A nanobody against a Bacillus DUF5348 domain-containing protein

The starting design is a 113-residue nanobody that sits across strands and adjoining loops of its target, a DUF5348 domain-containing protein from Bacillus. All structures and binding effects here come from prediction, with none measured in a laboratory.

Target sequence: MELTVLNGGLKENRLRLVPKRIRIKKAPVEHIWYHKYIGEEFDVVDIDTYGNVRIYTNIELEHSGWLPLSDCTILKEG

Starting binder: DVQLQASGGGSVQAGGSLRLSCVASQNNIDRMLLGWYRQVPGSQRERVALILRSRIILAGSVEGRFTISRDNAKNSIYLQMNNLKPEDSAVYYCRALFGGTYWGQGTQVTVSS

In silico complex, binder last:
């Protein structure tokens, strides 16, 4: 059985939608890297099996990071 | 691994146009940070253009003259180069960043006065 992670674990018989764009809505502590980006929007470029998404905070400098989808508002799905 | 194949280089007179193409081996290129770089002998590769989803960065020296685009159905990115100048002469490379860094083979662009 292949594990498919969509929006933090959708049921197998659902249409498979993945987040494409998010806004960061919260962070658990101030020192976590994405706290300073609360309110900002980013394209989702990767998803893992644990409900995390990868974004680029600066494409020119190639800065990226992983954060839990539960700390985001989904703006666009595909 | 992502394999990239660049094409479309050539020789043109100043003021002319060329269109470079880069075909990727994977069909998920809309998730990749893709770009064009160029290099003259004796210098480091310099960034010309980047694209990620709908976000585009152009080097200041080419802004208004070059356009980068992506065609997901053809697994390709393009660099449309208009109003070419002798200073644009270089070997052009496409690059993909997707888990790792992958480079295409270079394609020579030569702009004559």
């Amino acid at each position: 059985m292949e594990l498919t992670v969509l929006n933090g674990g959708l049921k197998e018989n659902r249409l498979r939608l993945v987040p494409k764009r998010i806004r960061i809505k919260k962070a658990p502590v101030e020192h976590i890297w994405y706290h300073k980006y609360i309110g900002e929007e980013f394209d989702v470029v990767d998803i893992d099996t644990y409900g995390n998404v990868r974004i680029y905070t600066n494409i020119e400098l190639e800065h990226s990071g992983w954060l839990p989808l539960s700390d985001c508002t989904i703006l666009k799905e595909g | 691994d992502v394999q990239l194949q660049a094409s479309g280089g050539g020789s043109v007179q100043a003021g002319g146009s060329l269109r470079l193409s880069c075909v990727a081996s994977q069909n998920n290129i809309d998730r990749m940070l893709l770009g064009w770089y160029r290099q003259v002998p004796g210098s480091q590769r310099e960034r010309v253009a980047l694209i990620l989803r709908s976000r585009i960065i152009l080097a200041g020296s080419v802004e208004g003259r070059f356009t980068i685009s992506r065609d997901n159905a053809k697994n390709s990115i393009y660099l449309q180069m208009n109003n070419l100048k002798p200073e644009d002469s270089a070997v052009y490379y496409c690059r993909a960043l997707f888990g790792g860094t992958y480079w295409g083979q270079g394609t020579q662009v030569t702009v004559s006065s």

Numbering is sequential along each chain rather than by an antibody scheme. In the binder's CDR1 and CDR2, Arg31, Leu33, Leu52, Arg55 and Ile57 cover a hydrophobic patch of target Val45, Tyr56 and Ile59. Binder Arg47, in the framework, forms a salt bridge with target Glu60, as does CDR3's Arg95 with target Glu62. Each step mutates the parent sequence, meaning the best binder so far.

1. Arg31Gln + Leu50Asp + Ile57Leu replaces an arginine resting on target Val45 and two residues by target Ile59 and Glu60, which Leu50 grazes and Ile57 packs against. Is a colleague right to expect poorer binding? Yes, predicted binding is far poorer. No reliable pose emerges. Asp50 may repel target Glu60, but its effect is not isolated.

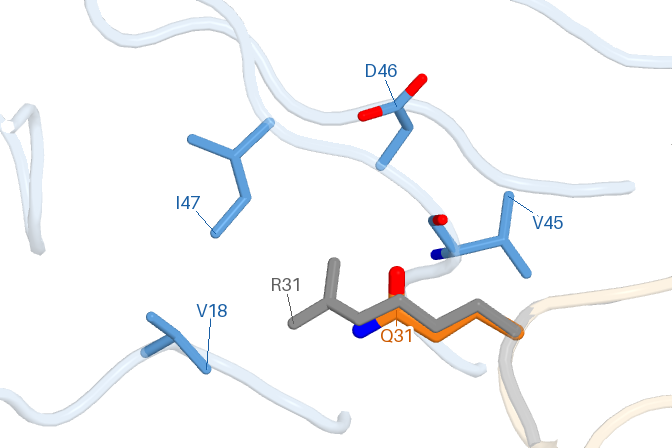
Arg31Gln, superimposed near target Val18, Val45, Asp46 and Ile47, with the old side chain gray, the new one orange and target residues blue. Only one of the repeated predictions is pictured each time, with dashes for its possible hydrogen bonds; the discussion ignores those that don't recur across predictions.

2. Is Arg95Tyr, which replaces the salt-bridge partner of target Glu62, an upgrade? No, it is a large predicted downgrade. The binder cannot be placed with confidence, which suggests that a neutral ring is a poor substitute for a positive charge facing this carboxylate.

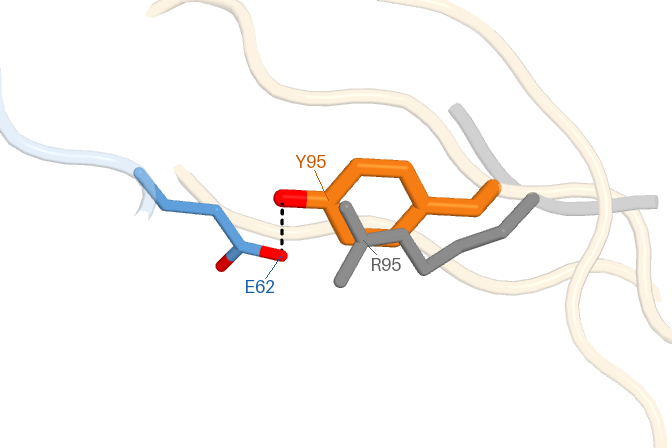
Arg95Tyr beside target Glu62.

3. Arg31Lys + Leu52Phe + Arg55Phe alters residues that together cover target Val45, Tyr56 and Ile59. Does it improve recognition? No, modelled recognition worsens sharply. Two new rings might crowd the patch, though there is no dependable pose to check this against.

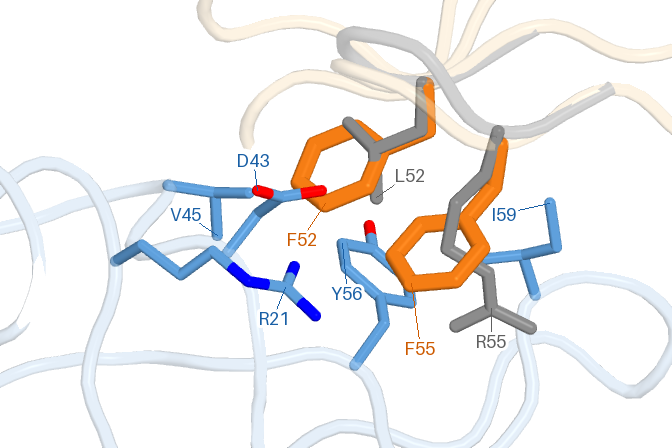
Leu52Phe and Arg55Phe, superimposed near target Asp43, Val45, Tyr56 and Ile59.

4. Leu33Phe + Leu50Ile + Leu52Met changes two leucines on the target's hydrophobic patch and the lightly engaged Leu50. What does it do to binding? It weakens predicted binding. The pose is uncertain, so contacts offer no explanation.

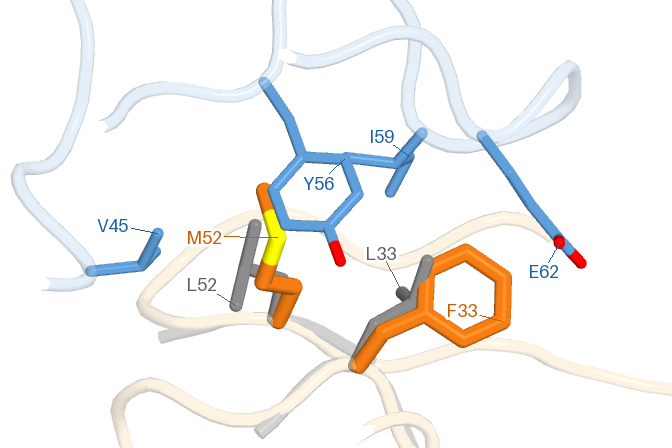
Leu52Met and Leu33Phe, superimposed near target Val45, Tyr56, Ile59 and Glu62.

5. In Leu33Trp + Arg95Lys + Leu97Trp, both outgoing leucines touch target Tyr56 and the arginine pairs with target Glu62. Is this variant predicted to bind more strongly? No, far more weakly. It finds no convincing placement. Lysine keeps the charge, so tryptophan bulk is a plausible cause, although lysine's shorter reach could also matter.

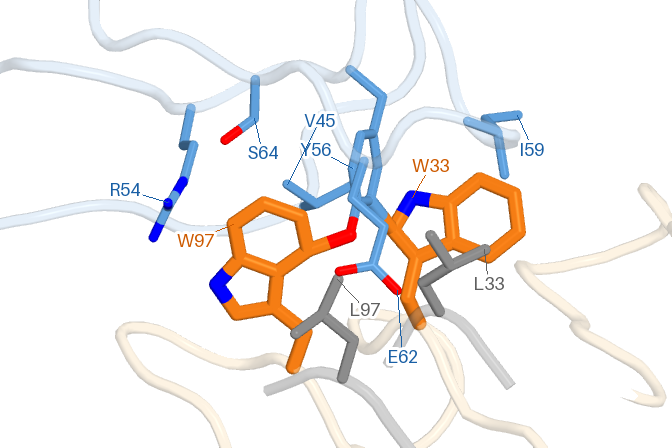
Leu97Trp and Leu33Trp with target Arg54, Tyr56, Ile59 and Glu62.

6. Arg31Tyr + Arg55Tyr + Arg95Ala removes arginines that meet target Val45, Ile59 and Glu62, respectively. Does it bind more poorly, as a colleague suspects? Yes, much more poorly in the prediction. The pose is unresolved. Alanine cannot form a salt bridge with target Glu62, which probably contributes, as in step 2.

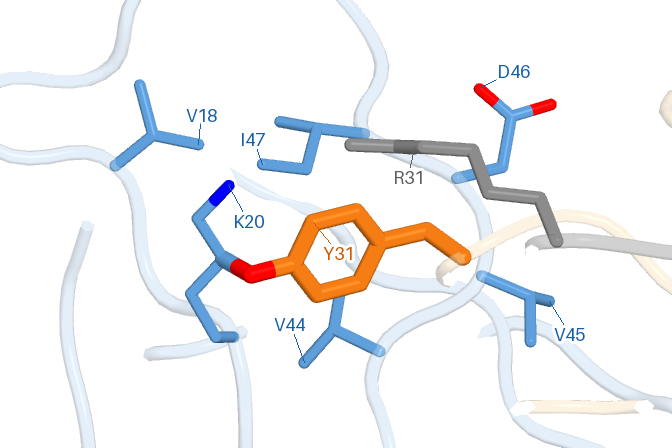
Arg31Tyr with target Val18, Lys20, Val45 and Asp46.

7. Is Arg31Val, at a residue lying against target Val45, an upgrade? Yes, it is a predicted upgrade, and it becomes the parent sequence. Binder Val31 keeps that contact and adds target Leu6. A compact nonpolar side chain seems to suit these two hydrophobic neighbors in this pose.

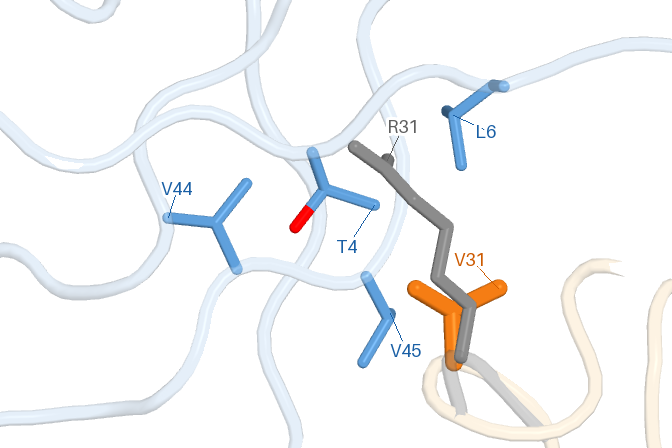
Arg31Val, superimposed near target Thr4, Leu6, Val44 and Val45.

8. Arg55Thr + Arg95Lys + Phe98Val changes the partners of target Ile59, Glu62 and Gly9, respectively. Does recognition improve? No, computed recognition worsens. Lys95 keeps the salt bridge, but Thr55 only skims target Asp43 and Ile59, and Val98 makes no lasting contact. Binder Leu50 settles against target Ile59 and Glu60, while Val31 leaves target Leu6. The smaller side chains may give up more packing than is regained.

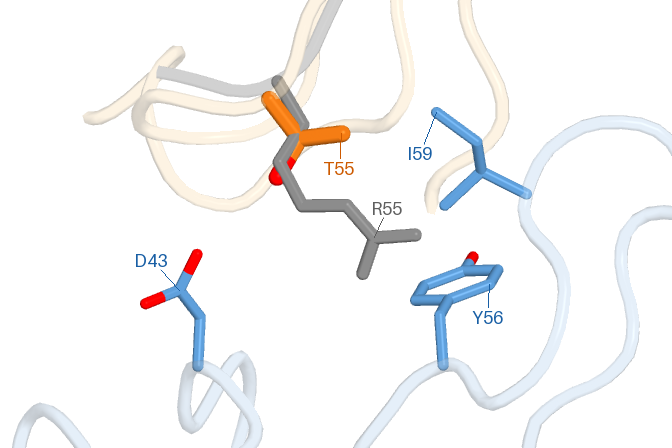
Arg55Thr with target Asp43, Tyr56 and Ile59.

9. Val31Arg + Leu52Phe + Ser54Arg replaces the valine on target Leu6 and Val45, a leucine on the hydrophobic patch and a serine with no regular contact. What happens to binding? It is predicted to weaken. In a shifted pose, Arg31 hydrogen-bonds to the target backbone at Leu15, Val18 and Pro19, Phe52 adds target Asp43, and binder Arg54 grazes target Glu77. Binder Arg53 gains a salt bridge to target Asp43 but loses its backbone bond to target Val44, and Leu33 leaves target Ile59. These losses, along with Arg31 lying against the target's positive Lys20, may outweigh the gains.

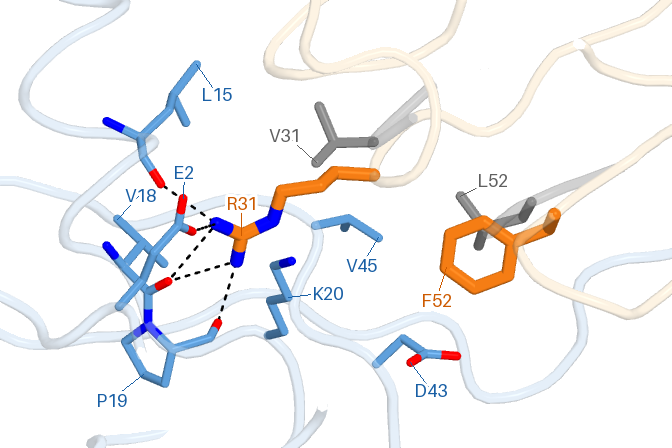
Val31Arg and Leu52Phe with target Leu15, Val18, Pro19, Lys20, Asp43 and Val45.

10. Is Arg55Lys, at a residue packed against target Ile59, predicted to bind more strongly? No, it appears comparable and is not kept. Lys55 just brushes target Asp43 and Ile59, and Val31 loses target Leu6. Neither lost packing contact seems essential, so Leu6 may not fully explain step 7.

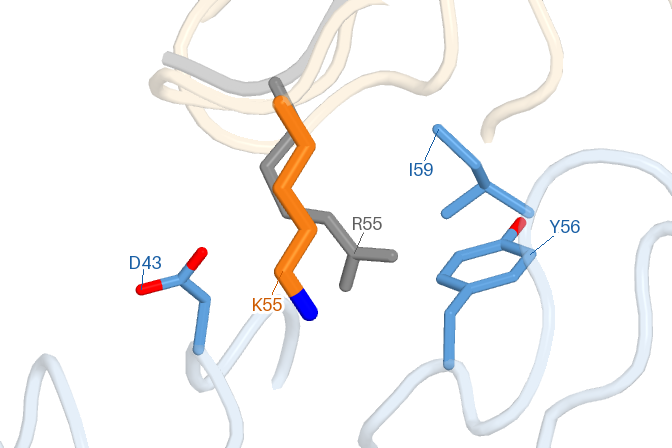
Arg55Lys with target Asp43, Tyr56 and Ile59.

11. Ile57Val shortens a side chain touching target Ile59 and Glu60. Is a colleague right to expect poorer binding? No, predicted binding is comparable, and the parent sequence stays. Valine keeps both contacts, so the extra carbon appears dispensable.

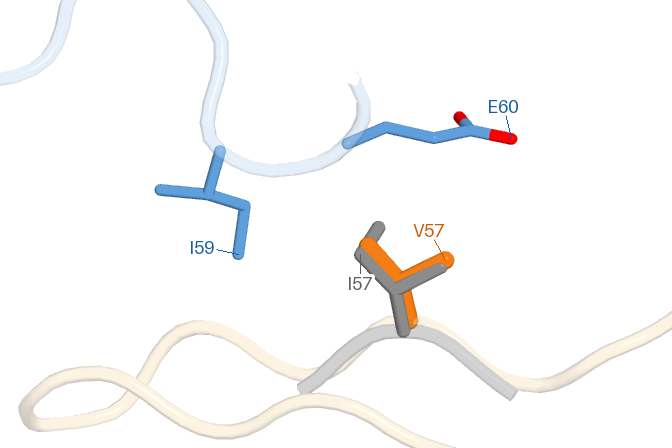
Ile57Val with target Ile59 and Glu60.

12. Before Val31Arg + Arg53Ala + Gly99Arg, the valine touches target Leu6 and Val45, the arginine meets target Asp43 and the Val44 backbone, and the glycine grazes target Arg54. Is the combination an upgrade? Yes, it is a computed upgrade, and all three mutations carry forward. The pose shifts, and Arg99 forms a salt bridge with target Asp46, as does binder Asp30 with target Lys20. Arg31 rests on target Val45 and hydrogen-bonds to the target backbone at Pro19 and Val44, while Ala53 still touches target Asp43. Better charge matching is a likely reason, since Arg53 lies near target Lys20 in the starting design, but no single mutation can take the credit.

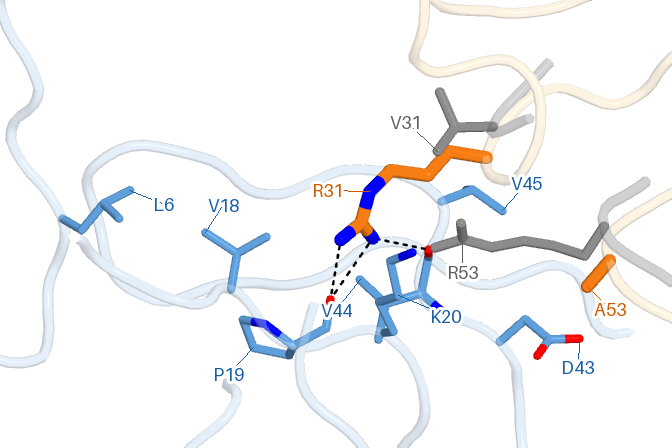
Val31Arg and Arg53Ala with target Pro19, Lys20, Asp43, Val44 and Val45.

13. Does Arg95Asn, at the residue still paired with target Glu62, improve recognition? No, predicted recognition is far worse. No trustworthy pose remains. Asparagine is short and neutral, and the salt bridges gained elsewhere apparently cannot make up for this one.

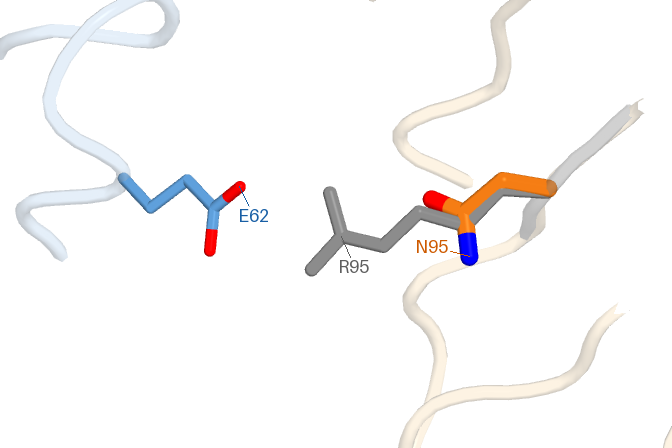
Arg95Asn, superimposed near target Glu62.

14. Ile29Leu + Ile57Val + Leu97Lys changes, in order, a residue with no stable contact, one on target Ile59 and one on target Tyr56 and Glu62. What does it do to binding? It strengthens predicted binding and becomes the parent sequence. Lys97 adds a second salt bridge to target Glu62, Val57 touches target Ile59 and Glu60, and Leu29 stays unengaged. Binder Leu33 trades target Ile59 for Glu62, and Phe98 gains target Asp46. The extra charge pair is a plausible cause, given that Ile57Val alone makes little difference in step 11, but it is not tested separately.

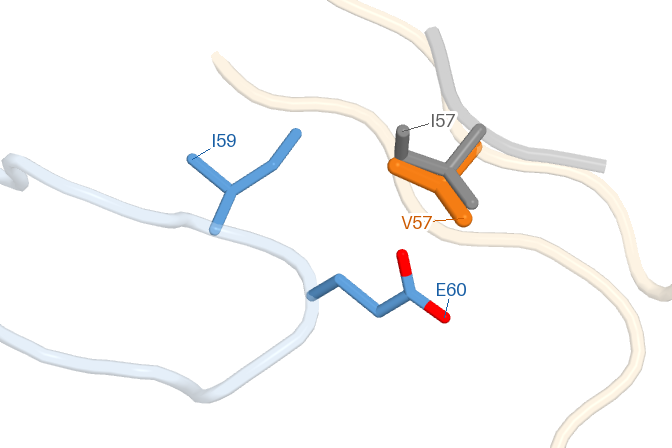
Ile57Val beside target Ile59 and Glu60.

15. Leu33Ile + Lys97Arg + Phe98Trp replaces a leucine on target Tyr56 and Glu62, the lysine paired with that glutamate and a ring on target Asp46. Is the variant predicted to bind more strongly? No, more weakly. Ile33 meets target Tyr56 and Ile59, and Trp98 hydrogen-bonds to the backbone of target Val45. Arg97 keeps the salt bridge but lies near target Arg54, while binder Arg47 loses its backbone bond to target Glu60. That repulsion and the lost bond may both contribute.

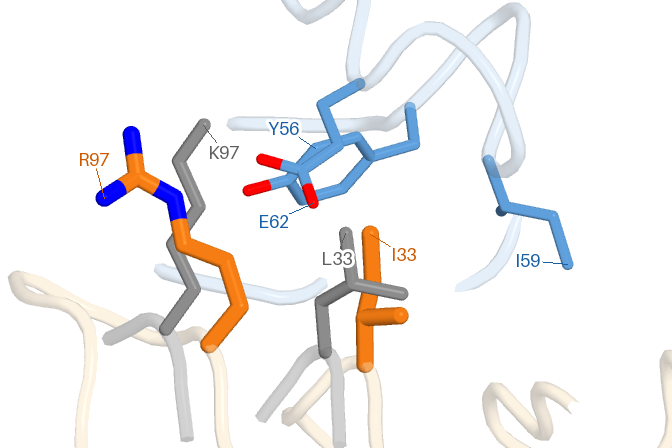
Leu33Ile and Lys97Arg with target Tyr56, Ile59 and Glu62.

16. Leu52Tyr + Lys97Met + Phe98Asn alters contacts with the target's hydrophobic patch, Glu62 and Asp46, respectively. Is binding poorer, as a colleague thinks? Yes, it is predicted to be far poorer. The placement is unreliable, but methionine cannot supply the second charge, and tyrosine may fit the patch badly.

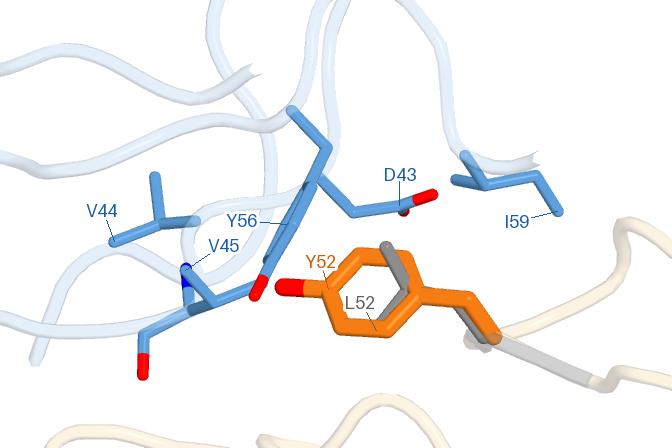
Leu52Tyr, superimposed near target Asp43, Val45, Tyr56 and Ile59.

17. Is Ile56Val, at a binder residue that only brushes target Ile59, an upgrade? No, it is a sideways move in the prediction and is not adopted. Val56 has no persistent contact, and binder Phe98 loses target Asp46, suggesting that both contacts are peripheral.

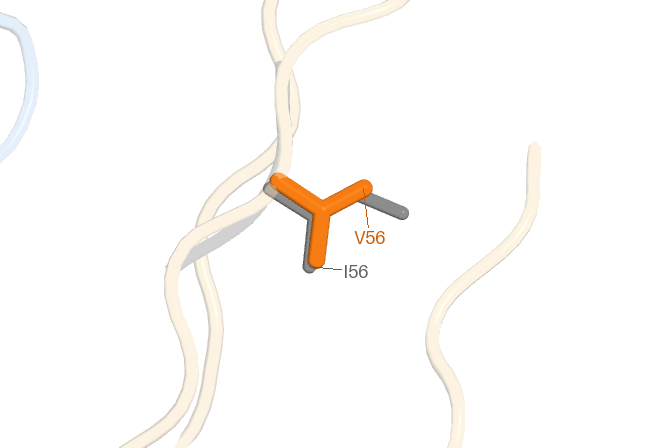
Ile56Val, with no target residue near enough to draw.

18. Leu52Met + Ala53Val + Arg95Tyr changes residues on the target's hydrophobic patch, Asp43 and Glu62, respectively. Does recognition improve? No, modelled recognition worsens greatly. Met52 and Val53 keep the same partners, while Tyr95 packs against and hydrogen-bonds to target Glu62 in place of the salt bridge. Binder Asp30 loses target Lys20, Arg31 nears that lysine and loses its bond to target Pro19, and Arg47 no longer packs against target Glu60. Together with step 2, this suggests that a neutral hydrogen bond cannot replace the charge pair.

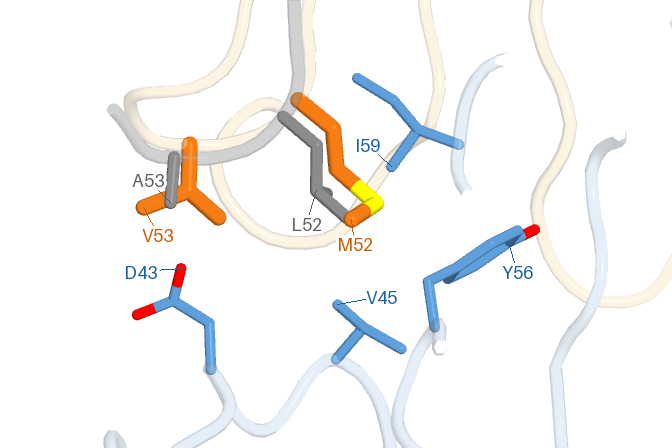
Leu52Met and Ala53Val with target Asp43, Val45, Tyr56 and Ile59.

The best design comes from step 14 and is predicted to bind far better than the start. It carries Ile29Leu + Arg53Ala + Ile57Val + Leu97Lys + Gly99Arg, with position 31 back to arginine, and its interface is modelled with confidence.

Final binder: DVQLQASGGGSVQAGGSLRLSCVASQNNLDRMLLGWYRQVPGSQRERVALILASRIVLAGSVEGRFTISRDNAKNSIYLQMNNLKPEDSAVYYCRAKFRGTYWGQGTQVTVSS

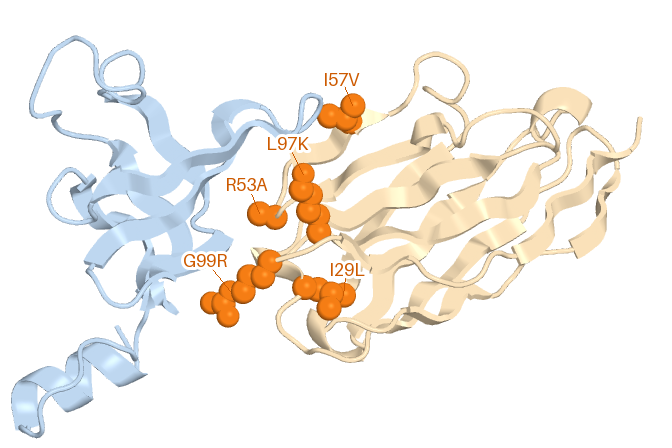
The final complex, with the target pale blue, the binder pale orange and side chains that differ from the start as orange spheres.

The predictions favor a binder that covers the target's hydrophobic patch and matches the charges around it. Arginine at binder position 95 has the clearest support: every variant with a neutral residue there fares far worse, and lysine appears only in combinations that lose. In the favored arrangement, binder Arg95 and Lys97 share target Glu62, while Arg47, Arg99 and Asp30 pair with target Glu60, Asp46 and Lys20, respectively.

Over target Val45, Tyr56 and Ile59, the predictions favor moderate aliphatic side chains: leucine at binder positions 33 and 52, and valine or isoleucine at 57, with arginine or lysine at 55. Position 31 depends on context, with valine preferred in the starting background and a backbone-binding arginine working alongside Ala53 and Arg99. Beyond removing the charge at 95, the changes to avoid are aromatic rings at 33, 52 or 55, an acid at 50 and arginine at 97, though each of these is seen only alongside other mutations.